# Side-chain changes in a minibinder against LolB

A leucine follows a proline in a loop beside the beta strands of the target, the outer-membrane lipoprotein LolB from Cocleimonas. The binder is a helical protein of 64 residues. All structures and all gains or losses in binding described here are computed, and none has been checked by measurement.

Target sequence: MSIRLVSWLKPRALLISSVILLGGCTQYGTQPPQVKSVVNPTVKQSSWEQRQAYLARRQNWSLGSKISLRYGDENYIFGLSWAQQNASQYTMQITHPLTGALVAKLSRQSGGVTLLADNGRTYRDTDEERLLQNQSGVRIPVKGMQYWVRGMTSPEYKVDQLILDNLGRPETLYQAGWKVSYSNYTNNSTQAMPRRVVLTRSKDKLYIKLIAKTWQGV

Starting binder: SSKFEKFRKSLSPEDQKKFDKVKNYFGDDLDENSENDQKLFLQLFASLPGAKSYEELKKMFDAQ

Predicted complex (target, then binder):
């Protein structure tokens, strides 16, 4: 099956989702069922709290990245350029992996969210996750991702489980029905950015791998 | 020689250029032993102008 970078933005992805749902809720089961606190020394927990507070104050940042996405049996690969101006204003550009050509742009400004699709049409909503689901058929966790891609928990949801590395940085996070796995931090500081972030939602057979190439403002 | 290097050597010079373009995109982030990464590599390869289909590239890759 050929990669169609553009096709994940179209409603046809929904047909694959309905075939996948036959028979097995257990394939979509939530991994692990309980919140697990860090049981290691006070220093690790204190480092984590300092990390979260430090990064929460840095609301103007940008990320250049590569994304691979699996949805059921479909695979997509694209570039993602993300510029966050503050907690509620951002631009995300989806680009062809080899040419860098703009495929789609998602922007939030005061008043709502806008998607410029690959067909040149503009779609608007007040909720970016609803907009992306309506246009692509895939529930992309944009609100959570602005925290998770930086190795933070979202303040909007209960933390179901957080496993920290020895420097107080996330290793594994369960939040809002997602599992987020971290590796290859940029350096050995508590405030380092993750280079590899894997998000999974077993219920939806959805797998997202983000490789961070560049960070600004962090 | 890795399976990827054997696959590359089996390609025409024109297809080797396509291979190298895709390899350079992944850089050090490619896990050559991951079936998912193998699939993504071949899918991106097949998307290039003039490339063989994914199915044909997969057969050639698996033959290594």

Substituted residues always belong to the binder. The starting design, which is the first running best, has no reliably modelled position on the target.

1. What happens with alanine in place of Asp37 and lysine in place of Gln43, both in helix 3 and without established contacts? Predicted binding is about the same. The variant finds no settled position either, and the start is retained.

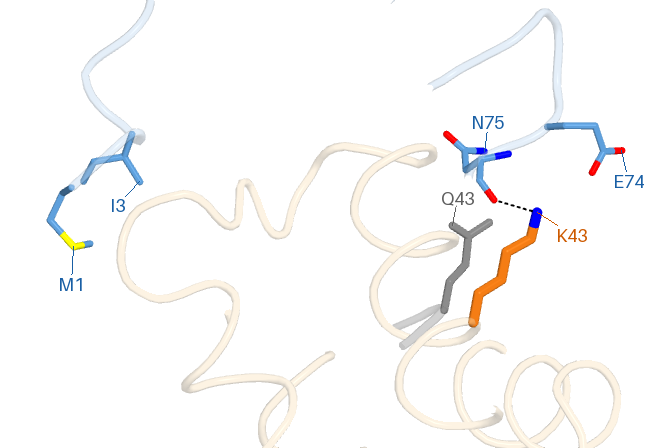
Lysine in place of Gln43 with target Glu74 and Asn75, showing the old side chain in gray, the new in orange and the target in blue. Each close-up shows one of several predicted models, with close polar atoms joined by dashes; the description keeps to bonds found in a majority of the models.

2. How does the binder fare with arginine in place of Tyr25 (helix 2) and methionine in place of Glu55 (helix 4), neither with a known partner? It is predicted to bind worse. No dependable interface emerges to explain why, and both substitutions are dropped.

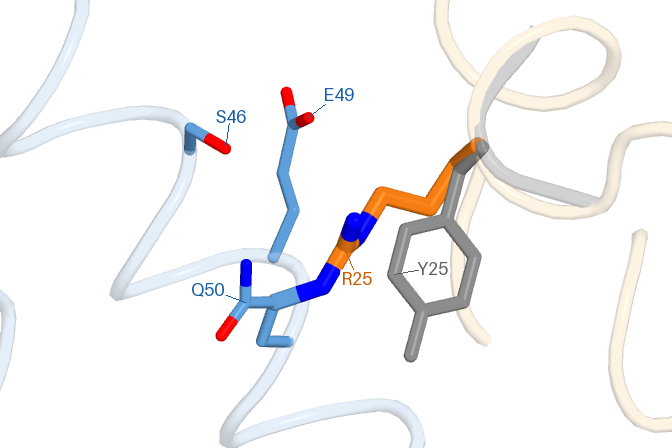
Arginine in place of Tyr25, with target Ser46, Glu49 and Gln50.

3. What about histidine in place of loop residue Asp29 and phenylalanine in place of Leu44 in helix 3, both without defined contacts? The variant is predicted to bind worse and is discarded. Its placement stays uncertain, leaving the cause open.

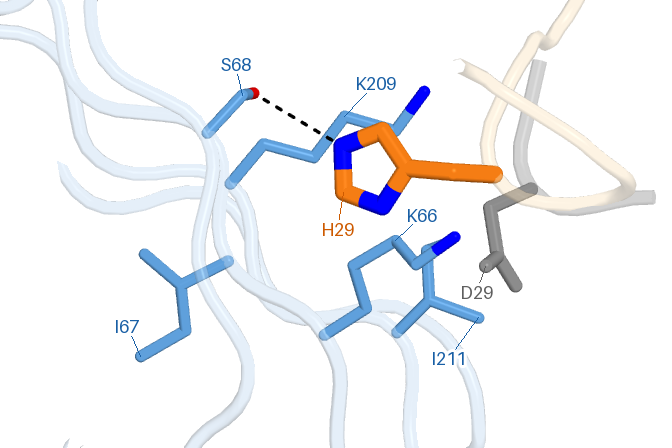
Histidine in place of Asp29, with target Lys66, Ser68 and Lys209.

4. Does it matter if helix 3 carries glutamine in place of Leu40, and helix 4 tryptophan in place of Tyr54, where no contacts are established? The prediction hardly moves. The binder remains unplaced, and the start stands.

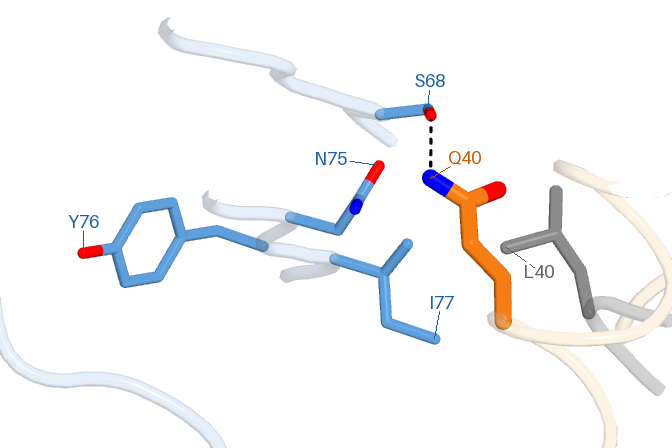
Glutamine in place of Leu40, with target Asn75, Tyr76 and Ile77.

5. What does glycine in place of Gln43, which has no defined partner, do alone? Predicted binding is essentially unchanged. Removing the side chain yields no reliable interface, and the substitution is not kept.

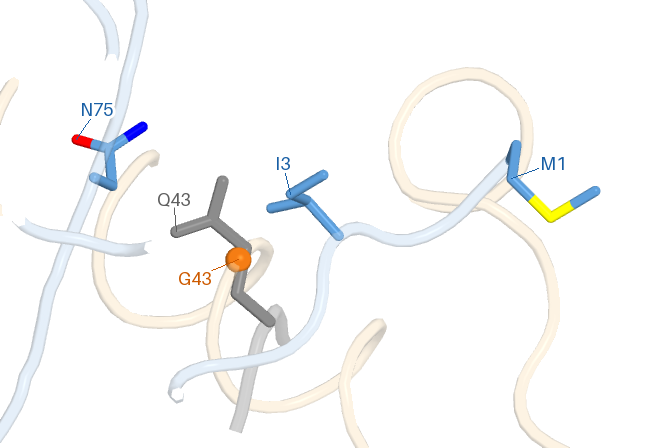
Glycine in place of Gln43, with target Met1, Ile3 and Asn75.

6. What follows from glutamate in place of Asp29 and proline in place of Leu44, both still without known contacts? This pair is predicted to bind worse and is set aside. Proline may disturb helix 3, but there is no trustworthy complex to judge from.

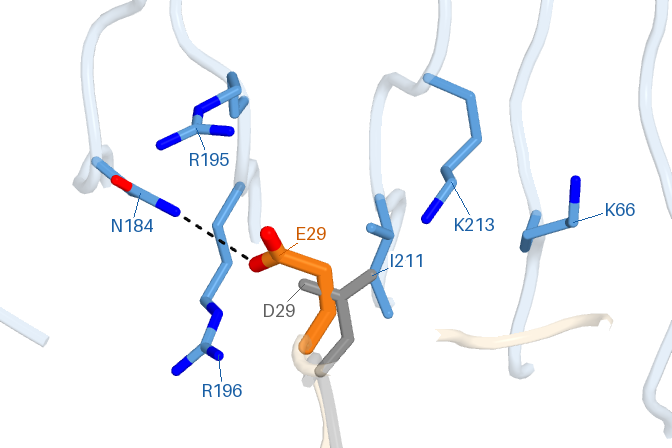
Glutamate in place of Asp29, with target Lys66, Arg195 and Lys213.

7. What comes of tryptophan in place of Asn36, a helix 3 residue with no established partner? The variant is predicted to bind far better and becomes the running best. The binder now has a well-defined position, with Trp36 lying against target Ser68, Leu69, Arg70 and Lys209 and hydrogen bonding to Asn75. The indole probably anchors it, offering a broad face to the strands and the aliphatic parts of arginine and lysine, plus a hydrogen bond donor.

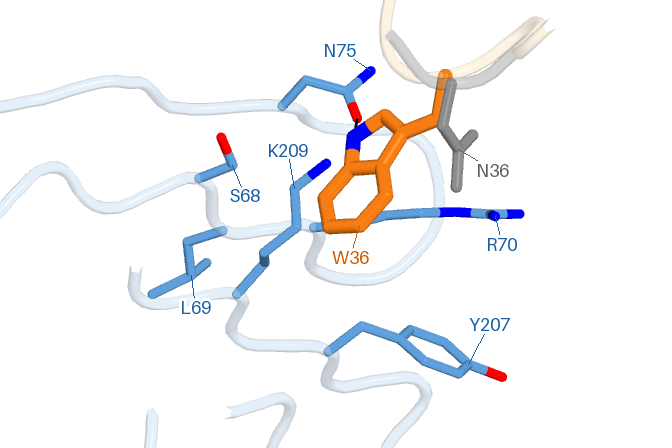
Tryptophan in place of Asn36, with target Ser68, Leu69, Arg70, Asn75 and Lys209.

8. What is the effect of serine in place of Trp36, which covers that strand patch, and tyrosine in place of Asp37, which forms a salt bridge with target Lys209? Predicted binding is far worse, so Trp36 and Asp37 stay. Ser36 only grazes target Asn75, Tyr37 has no lasting partner, and the shifted binder's Asp29 trades target Arg195 for Lys209. Losing the ring and losing the charge may both contribute.

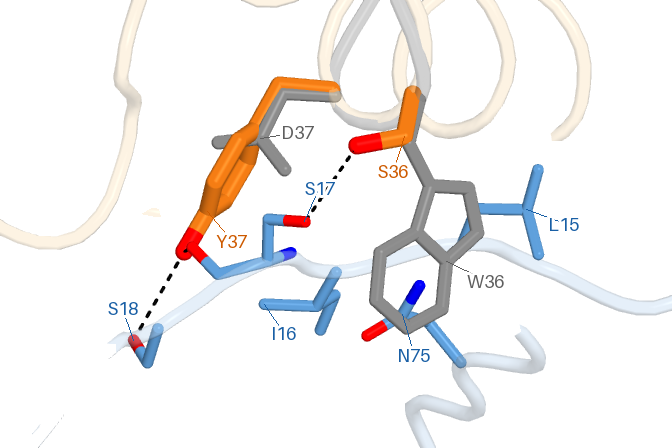
Serine in place of Trp36 and tyrosine in place of Asp37, with target Leu15, Ile16 and Asn75.

9. Both Leu44 and loop residue Leu48 touch target Leu98, and Leu44 also meets Pro97, so what do valine in place of Leu44 and phenylalanine in place of Leu48 do? The variant is predicted to bind worse and is dropped. Both new residues reach target Leu98, and Val44 exchanges Pro97 for Ile77, but the binder moves and its Lys21 and Tyr25 leave Leu98. Shape seems to matter here as well as hydrophobicity.

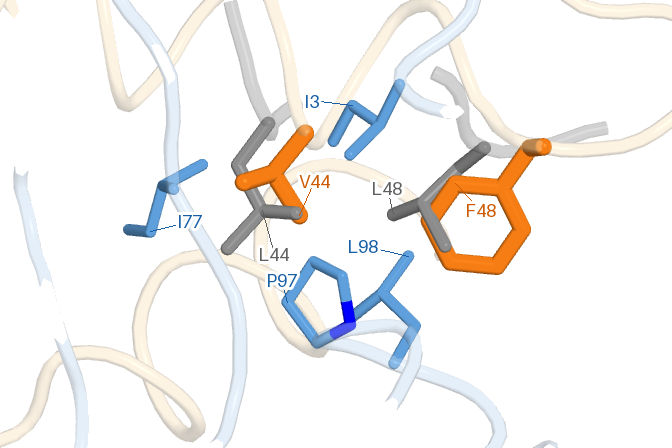
Valine in place of Leu44 and phenylalanine in place of Leu48, with target Ile77, Pro97 and Leu98.

10. What happens with alanine in place of Leu40, which rests against target Asn75? The binder is predicted to bind far worse, and leucine is retained. Ala40 scarcely reaches target Asn75 and Ile77. As the binder shifts, its Phe26 loses Ile77 and its Trp36 loses Ser68 and Leu69, suggesting that leucine's bulk keeps those aromatics seated.

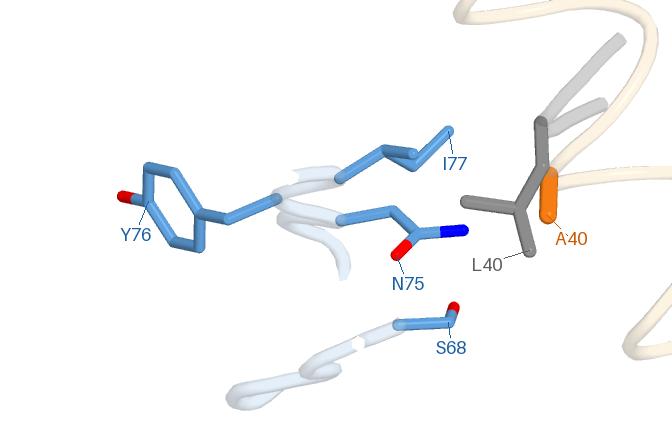
Alanine in place of Leu40, with target Ser68, Asn75 and Ile77.

11. What about histidine in place of Leu44, alanine in place of Ser47 (helix 3) and valine in place of Leu48, where the leucines contact the target's Pro97–Leu98 loop and serine brushes its His96? Predicted binding is far worse, and none is kept. The binder no longer has a reliable position. A more polar residue and a shorter one may cover that nonpolar loop poorly, though no substitution is tested separately.

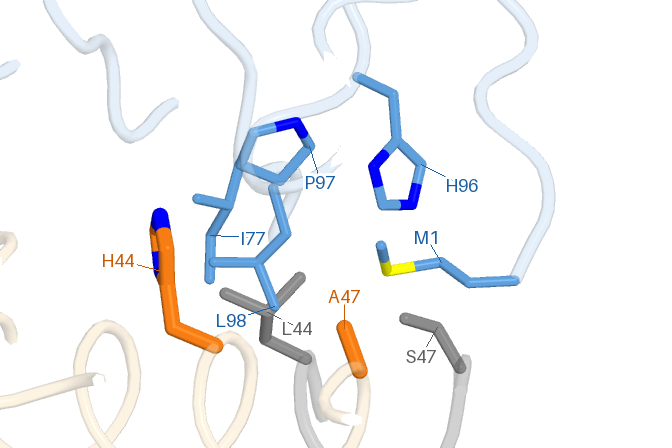
Histidine in place of Leu44 and alanine in place of Ser47, with target His96, Pro97 and Leu98.

12. Tyr25 lies against target Lys66, Ile77, Pro97 and Leu98, with a backbone hydrogen bond to Lys66, while Leu40 touches Asn75. What do tryptophan in place of Tyr25 and arginine in place of Leu40 bring? The variant is predicted to bind far worse and is discarded. Its placement becomes uncertain. The larger ring may not fit, or arginine may be repelled by the basic residues nearby.

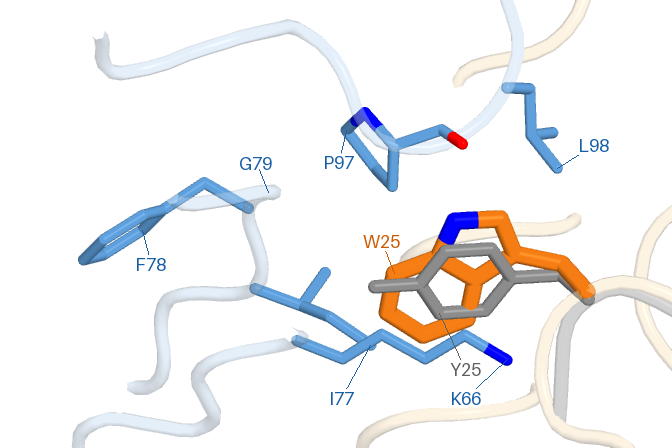
Tryptophan in place of Tyr25, overlaid on the earlier complex with target Lys66, Ile77, Pro97 and Leu98.

13. How do isoleucine in place of Asp29, isoleucine in place of Leu40 and methionine in place of Gln43 fare? Asp29 forms salt bridges with target Arg195 and Lys213 and touches Ile211, Leu40 meets Asn75, and Gln43 hydrogen bonds to the Asn75 backbone. Together they are predicted to bind far worse and are dropped. No dependable interface remains. The lost salt bridges are a plausible cause, but either other substitution could share the responsibility.

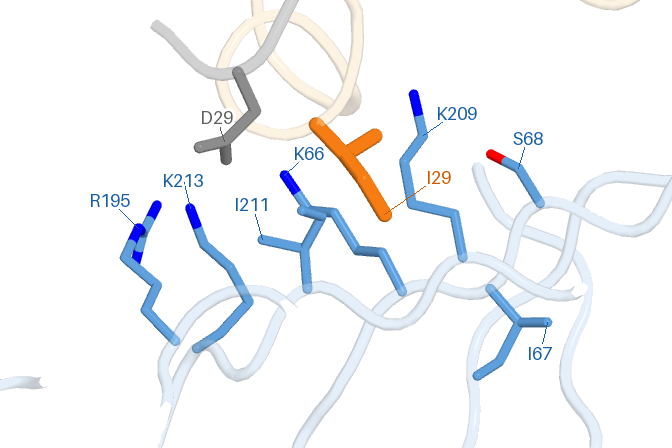
Isoleucine in place of Asp29, overlaid on the earlier complex with target Arg195, Ile211 and Lys213.

14. What results from glycine in place of loop residue Asn33, glycine in place of Gln43 and aspartate in place of Glu55, of which only Gln43 has a steady contact, to the target's Asn75 backbone? The variant is predicted to bind better, and all three enter the running best. Gly33 has no steady partner, Gly43 and Asp55 merely skim target Ile3 and Met1 respectively, and the binder shifts, taking its Lys21 off Leu98. These contacts do not explain the gain, though the Gln43 hydrogen bond appears dispensable.

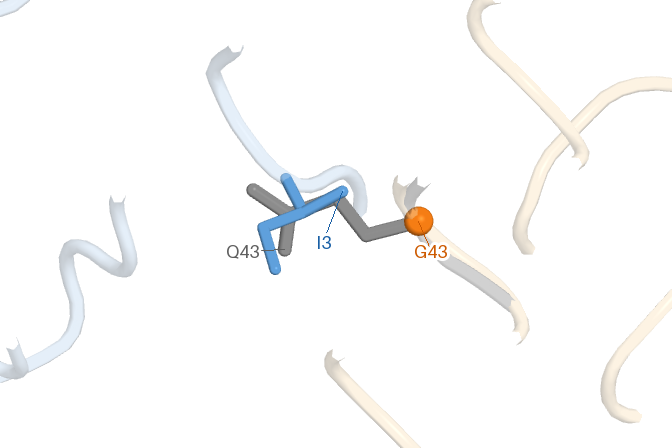
Glycine in place of Gln43, with target Ile3.

15. What about tyrosine in place of Asp29, lysine in place of Glu35 (helix 3) and glutamate in place of Leu44? Asp29 still pairs with target Arg195 and Lys213, Glu35 has no steady partner, and Leu44 touches Leu98. Predicted binding is far worse, leaving the running best unchanged. In the shifted complex, Tyr29 meets target Lys66, Ser68, Ile77, Lys209 and Ile211 and hydrogen bonds to Ser68, Lys35 stays free, and Glu44 lies against Ile77 and Pro97. The added contacts probably cannot offset lost salt bridges and a charge on nonpolar surface.

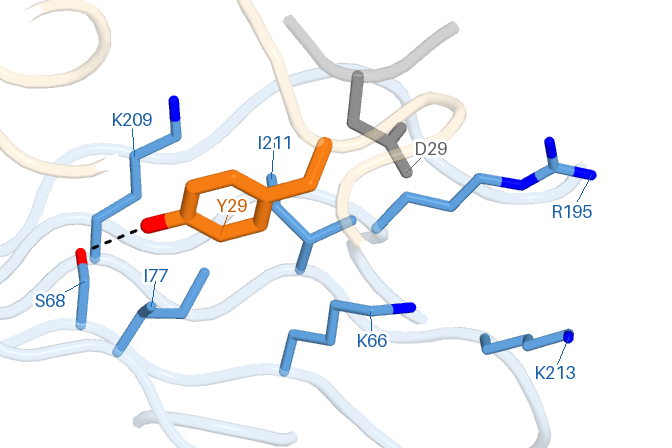
Tyrosine in place of Asp29, with target Lys66, Ser68, Arg195 and Lys213.

16. What does serine in place of Leu40 do, now that the leucine touches target Ile3, Asn75 and Ile77? This variant is predicted to bind far worse and is not kept. Ser40 hydrogen bonds to target Asn75 and still meets Ile77, but the binder moves. Its Trp36 loses Leu69 and switches its hydrogen bond from Asn75 to Ser68. As with alanine, a small side chain seems to unseat the tryptophan.

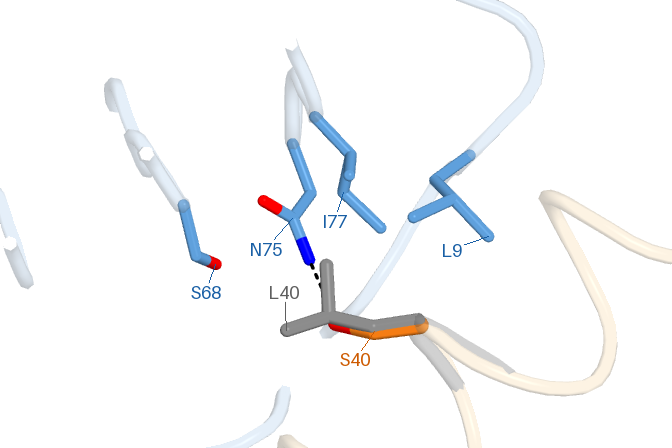
Serine in place of Leu40, with target Ser68, Asn75 and Ile77.

17. What happens with isoleucine in place of Leu48, which touches target Leu98, and proline in place of Lys52, a loop residue with no steady partner? The variant is predicted to bind better and becomes the running best. Ile48 keeps the Leu98 contact, Pro52 stays clear, and a shift returns the binder's Lys21 to Leu98. Isoleucine may fit more snugly or proline may stiffen the loop, but their effects cannot be separated.

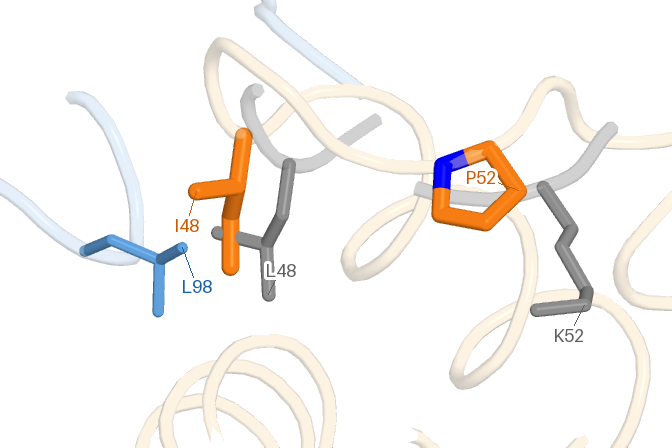
Isoleucine in place of Leu48 and proline in place of Lys52, with target Leu98.

The overall best carries Gly33, Trp36, Gly43, Ile48, Pro52 and Asp55. It has a confidently modelled interface and is predicted to bind far better than the start.

Final binder: SSKFEKFRKSLSPEDQKKFDKVKNYFGDDLDEGSEWDQKLFLGLFASIPGAPSYDELKKMFDAQ

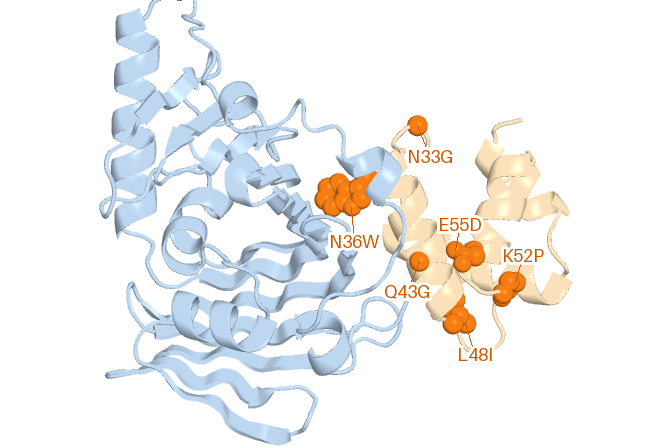
The final complex, with the target pale blue, the binder pale orange and side chains that differ from the start as orange spheres.

The predictions most clearly favor tryptophan at binder position 36, spread over target Ser68, Leu69, Arg70, Tyr207 and Lys209 and hydrogen bonded to Asn75, with a bulky leucine at 40 beside it. Alanine and serine at 40 are to be avoided.

Evidence elsewhere comes from combined substitutions and modelled contacts. The target's basic residues appear to want acids: Asp29 for Arg195 and Lys213, and Asp37 for Lys209. Its nonpolar Ile77, Pro97 and Leu98 suit the binder's aromatic Tyr25 and Phe26 and aliphatic Leu44 and Ile48. The predictions disfavor variants that remove those acids from the formed interface or put polar or charged side chains at position 44.